Client: My target is ENY2, a transcription and mRNA export factor. The site is mostly helical, with leucines among charged and polar residues.

Target sequence: MNQQSRLAGDFINQRTNLLAQKLRESGEDSRLEEYLRQKLIECRWRDDLKDYCKEVIRQKGLEKITIEELTDMLYVRGQATIPNKVKEDLLSRLRQFFDENQI

Starting nanobody: EVQLVESGGGVVQPGGSLRLSCAASGFTISFVPMYWYRQAAGIERELIAYITPSGSTYYVDSVKGRFTISRDNSENTMYLQMNSLRAEDTGLYYCARPRYPLLAMVFPPLGAFHWGQGTLVTVSS

In silico complex, binder last:
């Protein structure tokens, strides 16, 4: 399962340009964004990231942190804390989409 | 409304230099990763470089050491300094930002982009 998920990621990277084109043409990119949004809210990722944001501001002080630094910290934390289940579900949808739109 | 306007393209001899600009409106350029792509005639757009909100940069191997991405947050403008230009650098250069931030966070190349109109760079002897 985990090994297959890692290989699925490599597969998608190899075909990224074609996949991106097909996603745009079909509107699936918009649907995937909404899917991710809903799943990440459901697993409390957004709320946890908000709590992290507050803690960073508290520790560093609002005057001492730039918006750019905070944005980078939130991006890194957000990316690192996306649940593996959400990534696996997304990769499965992308693989299915690719199979359905290839001959 | 998100708008990106590229400028600074032109005709230059091999070994020459150009500086491209990407003026952004409708958003704050330092809040999102910003990208440079190029498109040679008859092929798809290819990523060449990007810069993160805090200023970390990435370059594809073919331009690494020759191109430098930067930005001026007070002017809401990104730049691409291109040195040691080669004939294969000829193409239409686009700046871009992600349209779908969550998809971009999981798979950056799939984030779908807002694009500018492009600026033409021609490297010819």
């Amino acid at each position: 399962m985990n090994q297959q998920s890692r290989l699925a990621g490599d597969f998608i990277n190899q075909r990224t340009n074609l996949l991106a084109q097909k996603l745009r043409e079909s509107g699936e990119d918009s649907r995937l964004e909404e899917y991710l949004r809903q799943k990440l809210i459901e697993c409390r990722w957004r709320d946890d990231l908000k709590d992290y944001c507050k803690e960073v501001i508290r520790q560093k002080g609002l005057e001492k942190i730039t918006i750019e630094e905070l944005t980078d910290m939130l991006y890194v934390r957000g990316q690192a804390t996306i649940p593996n289940k959400v990534k696996e579900d997304l990769l499965s949808r992308l693989r299915q989409f690719f199979d359905e739109n290839q001959i | 409304e998100v708008q990106l306007v590229e400028s600074g393209g032109g005709v230059v001899q091999p070994g020459g230099s150009l500086r491209l600009s990407c003026a952004a409106s409708g958003f704050t350029i330092s809040f999102v990763p910003m990208y440079w792509y190029r498109q040679a005639a008859g092929i798809e757009r290819e990523l060449i470089a990007y810069i993160t909100p805090s200023g970390s940069t990435y370059y594809v191997d073919s331009v690494k050491g020759r191109f430098t991405i930067s930005r001026d947050n007070s002017e809401n403008t990104m730049y691409l300094q291109m040195n040691s230009l080669r004939a294969e650098d000829t193409g239409l250069y686009y700046c871009a930002r992600p349209r779908y931030p969550l998809l971009a966070m999981v798979f950056p190349p799939l984030g779908a982009f807002h694009w500018g109109q492009g600026t033409l760079v021609t490297v010819s002897s």

Consultant: The nanobody's CDR3 lies across the helices, while CDR1 and CDR2 sit near target I67 to D72. Numbering runs sequentially along each chain, without an antibody scheme. Mutated residues are always the binder's, and the partners they touch are the target's. Nothing here is measured: structures and outcomes alike are computed predictions.

Client: P53 in CDR2 rests on target T71 and D72. In CDR3, P101 grazes E33, and L102 contacts E33, L36, R37, L40 and W45. Would ordering P53R/P101K/L102K give me a better binder?

Consultant: No, it is predicted to be far worse. No reliable pose emerges, so the new contacts are unknown. A lysine among target L36, L40 and W45 is plausibly costly, but either proline replacement could also matter.

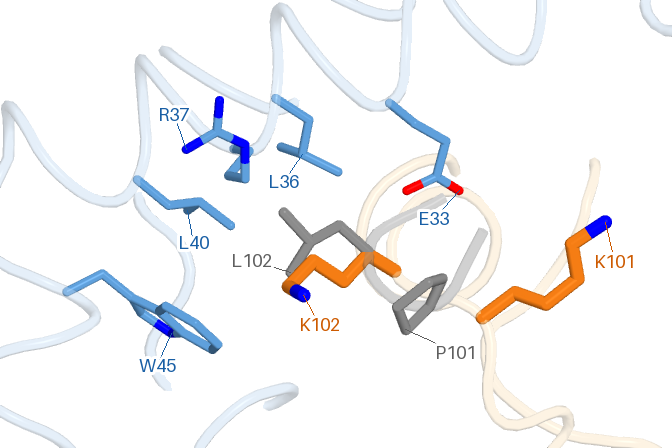
L102K and P101K near target E33, L36, L40 and W45, with old side chains gray, new ones orange and target residues blue. These views use one predicted model apiece and draw its polar contacts as dashes; the discussion ignores those that don't recur across predictions.

Client: Also in CDR3, Y100 touches target D29, S30 and E33; L103 meets D29, E33 and L36; and L110 lies against L19, A20, L23 and L94. Is Y100V/L103T/L110Y tolerated without loss of affinity?

Consultant: No, predicted affinity drops sharply, and the candidate cannot be placed with confidence. Polar hydroxyls may suit the leucines' greasy surroundings poorly, though the three effects cannot be separated.

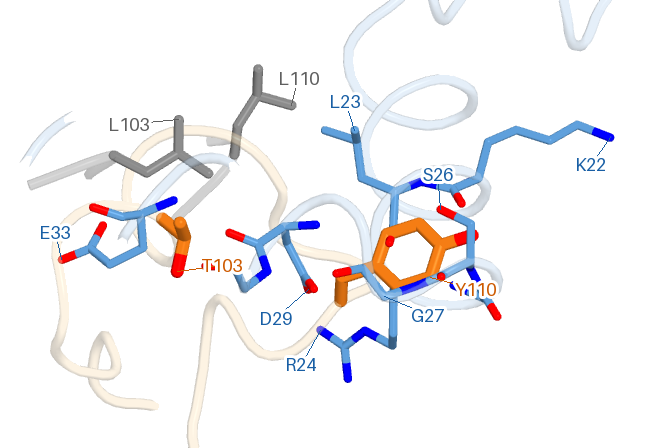
L110Y and L103T laid onto the earlier pose, near target L23, D29 and E33.

Client: Along that loop, P101 grazes E33, V106 touches L90, and P108 has no steady partner. Is binding lower or higher after P101N/V106W/P108M?

Consultant: Much lower in the prediction, with no dependable pose. Removing two prolines may loosen CDR3, and tryptophan may be too bulky for valine's place.

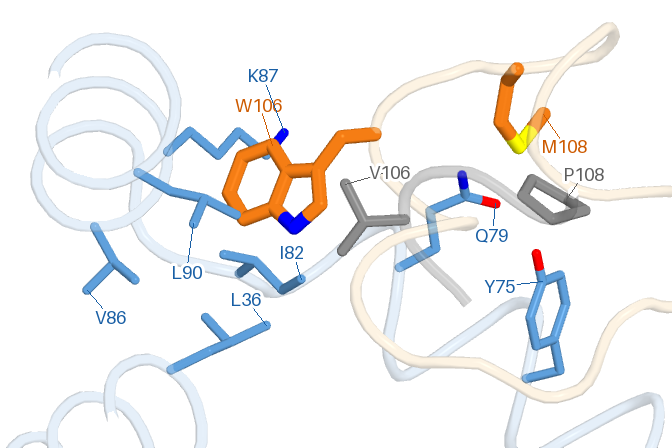
V106W and P108M near target L36, I82 and L90.

Client: T52 in CDR2 hydrogen-bonds to target D72. Does T52R compromise recognition?

Consultant: No, predicted recognition improves, and this candidate becomes the running best. R52 lies against D72 and forms a salt bridge with it, so charge pairing is a likely reason. CDR3 also gains contacts, including a hydrogen bond from Y100 to target D29.

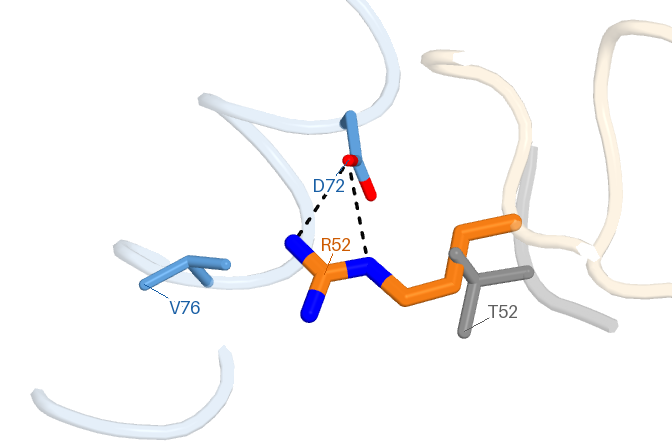
T52R beside target D72 and V76.

Client: In CDR1, S30 hydrogen-bonds to target E68 and F31 rests on I67, while Y100 in CDR3 has that bond to D29. True or false: adding S30Y/F31L/Y100R strengthens binding.

Consultant: False; predicted binding gets weaker. Y30 touches E68 without the hydrogen bond, and L31 hardly reaches I67 or T71. Binder R100 and R99 both form salt bridges with target D29, but these apparently fail to offset the losses, which include some L103 packing.

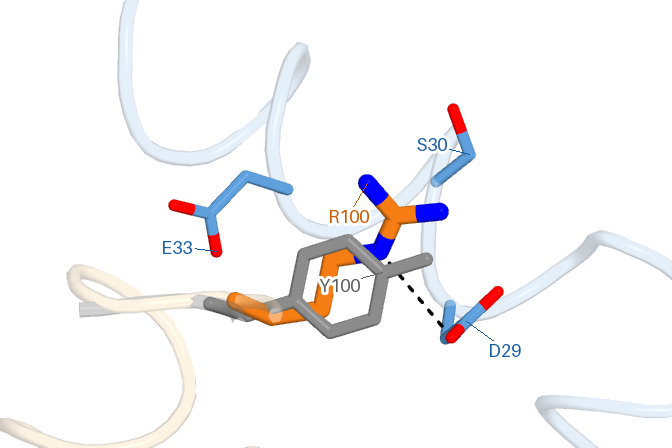
Y100R beside target D29, S30 and E33.

Client: F31 touches I67, R52 pairs with D72, and L102 reaches from E33 to L40 and W45. True or false: with F31Y/R52M/L102I, the nanobody no longer binds as well as the running best.

Consultant: True, it is expected to bind less well. Y31 adds contact with E68, and M52 touches D72 and Y75 without a salt bridge. I102 keeps its backbone hydrogen bond to E33 but loses L40 and W45. Both the missing charge and isoleucine's different branching could contribute.

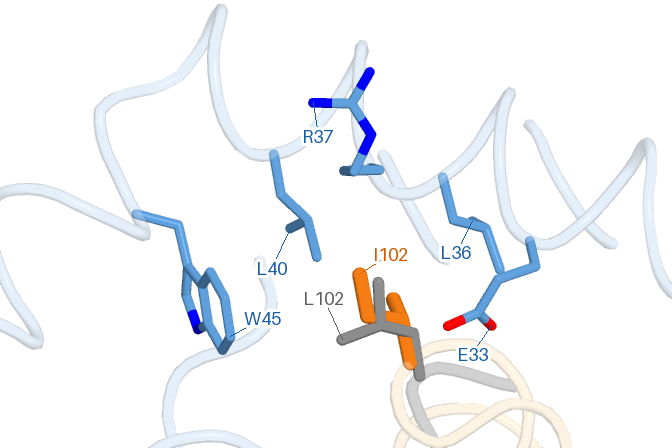
L102I with target E33, L36, R37, L40 and W45.

Client: P53 sits on T71 and D72. In CDR3, M105 nestles among W45, Y75, Q79 and I82, and V106 meets I82, K87 and L90. Would ordering P53K/M105G/V106W give me a better binder?

Consultant: No, the prediction is far worse and offers no trustworthy pose. Glycine would leave methionine's space empty while tryptophan could crowd the next position, but neither can be singled out here.

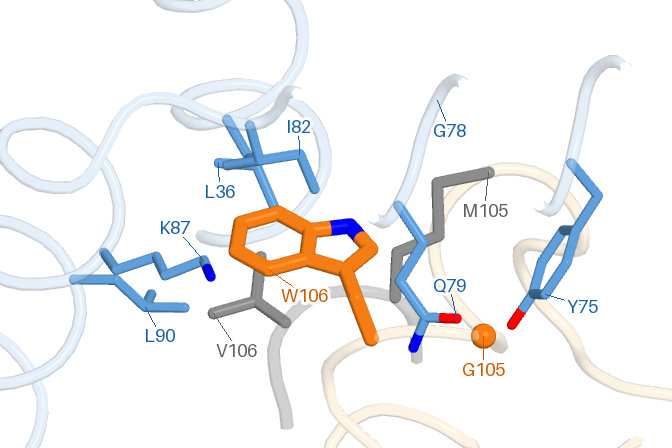
V106W and M105G laid onto the earlier pose, near target Y75, Q79, I82 and L90.

Client: Take V106W alone, replacing that valine against I82, K87 and L90. Is it tolerated without loss of affinity?

Consultant: No, the predicted loss is large. W106 contacts L36 and L90 in a shifted pose, R52 loses its salt bridge, and the binder's own D72 approaches the similarly charged target E68. The large ring probably cannot fit without displacing the nanobody.

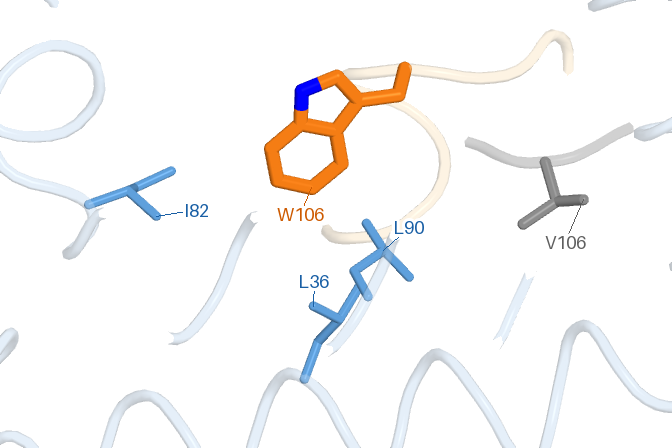
V106W near target L36, I82 and L90, with the old binder laid onto the new pose.

Client: M105 contacts W45, Y75, Q79 and I82, and its backbone hydrogen-bonds to Q79. Is binding lower or higher after M105L?

Consultant: Lower, as modelled. Leucine keeps those neighbors but loses the hydrogen bond. Methionine's flexible, unbranched chain may let the backbone settle where a branched one cannot.

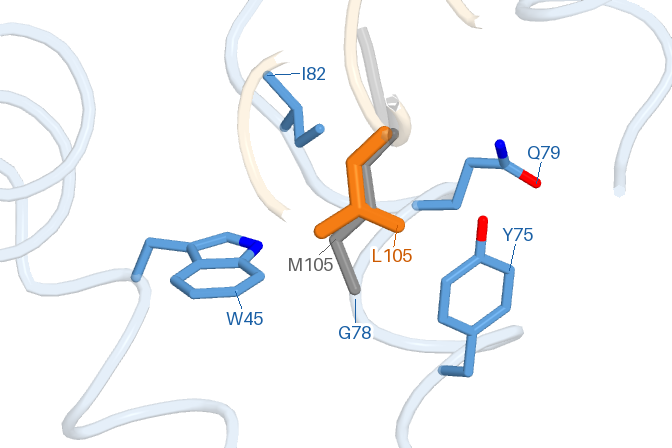
M105L among target W45, Y75, Q79 and I82.

Client: P109 in CDR3 lies against target T16. Does P109L compromise recognition?

Consultant: No, predicted recognition is essentially unaffected, and the running best still carries only T52R. L109 also touches T16, suggesting that either side chain serves. Elsewhere, R52 loses its salt bridge while new contacts, such as binder P53 with target Y75, may compensate.

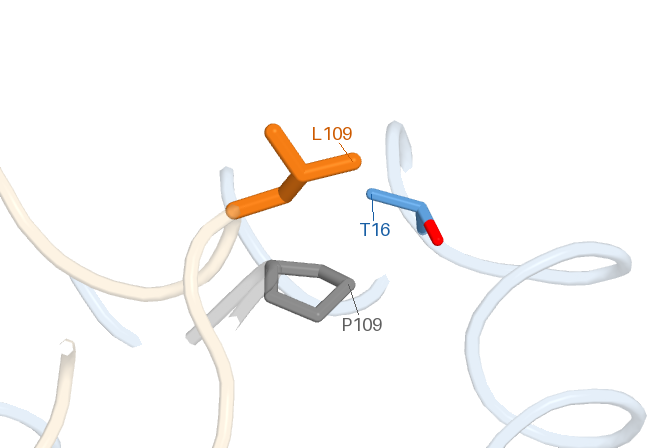
P109L beside target T16.

Client: In the running best, R52 still has its salt bridge to target D72. True or false: R52N strengthens binding.

Consultant: False; computed binding weakens. N52 only brushes D72. Shorter and neutral, asparagine probably lacks the reach and attraction that arginine offers here.

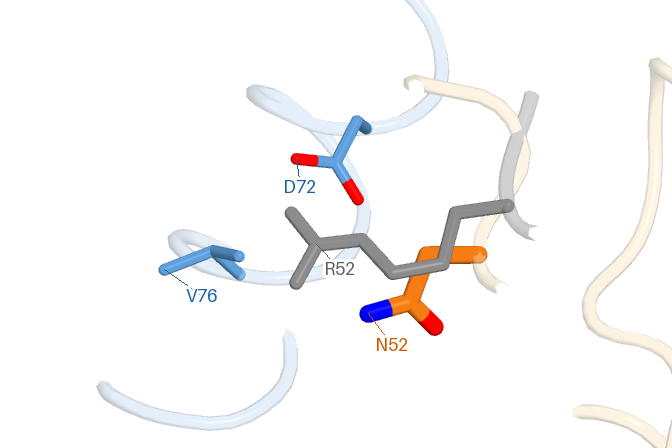
R52N near target D72 and V76.

Client: F107 in CDR3 leans on target L94. True or false: with F107V, the nanobody no longer binds as well as the running best.

Consultant: True, it is predicted to bind far less well. V107 scarcely reaches L91 and L94, and the R52 salt bridge disappears too. This leucine patch seems to need a larger hydrophobic side chain.

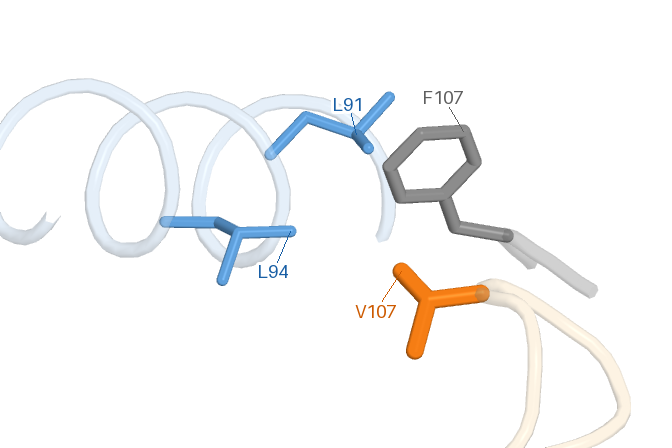
F107V near target L91 and L94.

Client: Binder S30 hydrogen-bonds to E68, S54 in CDR2 hydrogen-bonds to D72, and P109 touches T16. Would ordering S30N/S54G/P109L give me a better binder?

Consultant: Yes, a better one is predicted, so all three mutations join T52R in the running best. Their contacts are faint: N30 with T71, G54 with E68, T71 and D72, and L109 with I12, N13 and T16. Binder P53 trades T71 for Y75, M105 gains G78, and R52 stops resting on D72. These contacts do not clearly explain the gain. P109L alone is neutral, which points to the serine replacements or the combination.

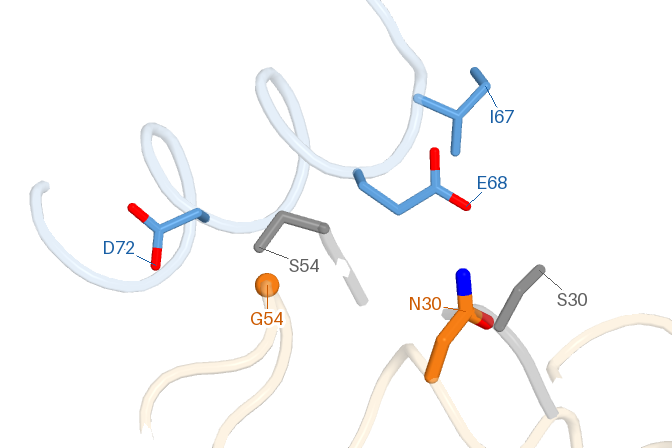
S54G and S30N near target I67, E68 and D72.

Client: In CDR3, R99 now sits against the similarly charged target R24. Y100 touches D29, S30 and E33, and L110 contacts I12, L19, L23 and L94. Is R99S/Y100G/L110Q tolerated without loss of affinity?

Consultant: No, predicted affinity falls. S99 touches D29, G100 just grazes E33, and Q110 keeps only I12. Lost aromatic and hydrophobic packing probably outweighs any relief from charge repulsion.

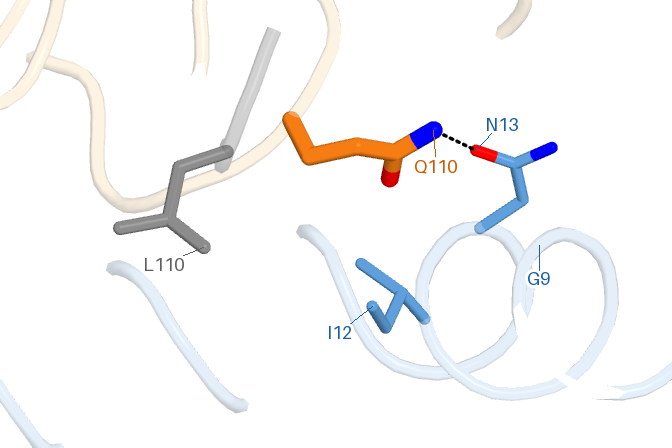
L110Q near target G9, I12 and N13, with the old binder laid onto the new pose.

Client: P33 in CDR1 rests on target Y75. M105 contacts W45, Y75, G78 and Q79, and F107 covers L90, L91 and L94. Is binding lower or higher after P33W/M105D/F107V?

Consultant: Far lower by prediction, with no pose firm enough to interpret. F107V is damaging alone in the earlier background; a partly buried aspartate and a bulky tryptophan could add to the cost.

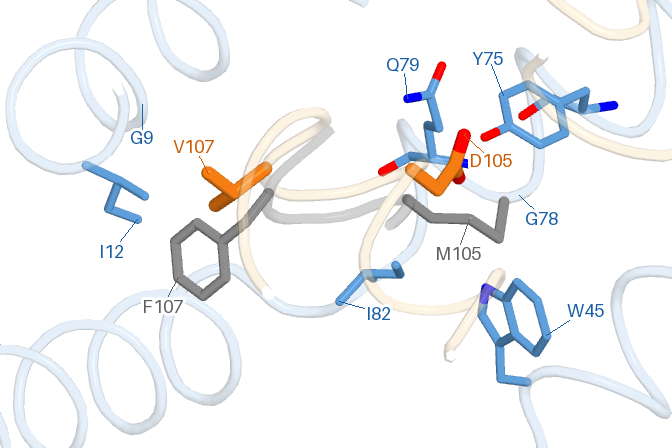
M105D and F107V laid onto the earlier pose, near target I12, W45, Y75 and Q79.

Client: P101 in CDR3 makes only glancing contact with target E33. Does P101S compromise recognition?

Consultant: Yes, predicted recognition is severely compromised. S101 brushes E33 and Y75, and the pose shifts, with binder Y100 leaving D29 and meeting T71 and Y75. Proline's ring restricts the backbone, so it probably holds the loop in shape despite touching so little.

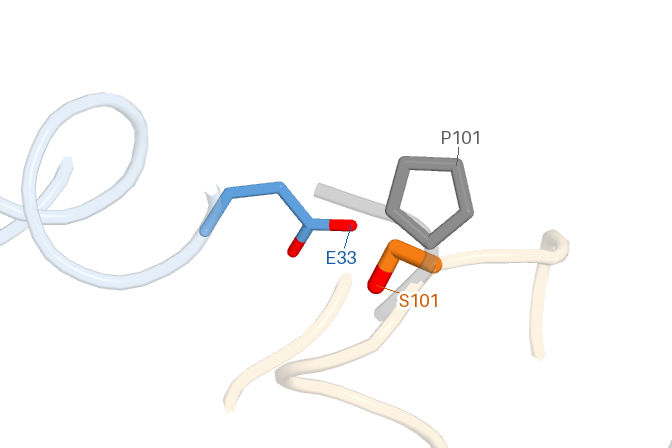
P101S beside target E33.

Client: Which design comes out best overall?

Consultant: The one carrying S30N/T52R/S54G/P109L. It is predicted to bind far better than the start, although its modelled interface is only moderately confident.

Final sequence: EVQLVESGGGVVQPGGSLRLSCAASGFTINFVPMYWYRQAAGIERELIAYIRPGGSTYYVDSVKGRFTISRDNSENTMYLQMNSLRAEDTGLYYCARPRYPLLAMVFPLLGAFHWGQGTLVTVSS

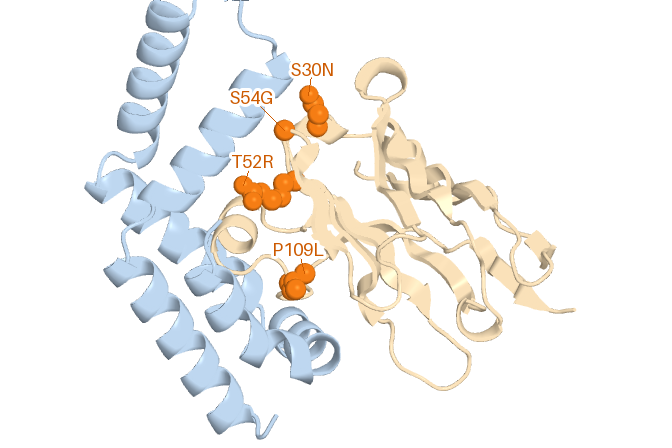
The final complex, with the target pale blue, the binder pale orange and side chains that differ from the start as orange spheres.

Client: What does this target want from a binder?

Consultant: The predictions favor a hydrophobic CDR3 with closely matched shapes. That means leucine at 102 against target L36, L40 and W45, flexible methionine at 105 by Y75 and Q79, compact valine at 106 by I82 and L90, and large phenylalanine at 107 over L90, L91 and L94. Proline at 101 appears to support that arrangement. Binder Y100, L103 and L110 also look worth keeping, though their evidence, like that for L102, comes only from combined mutations.

Outside CDR3, they favor arginine at 52, although its partner varies: it first pairs with target D72, but hydrogen-bonds to Q79 in the final design. Binder N30 and G54 are favored as a set with L109, a position that accepts proline or leucine. They argue against tryptophan at 106, shrinking 107, giving up proline at 101 and, less certainly, putting charged or polar side chains in the hydrophobic positions.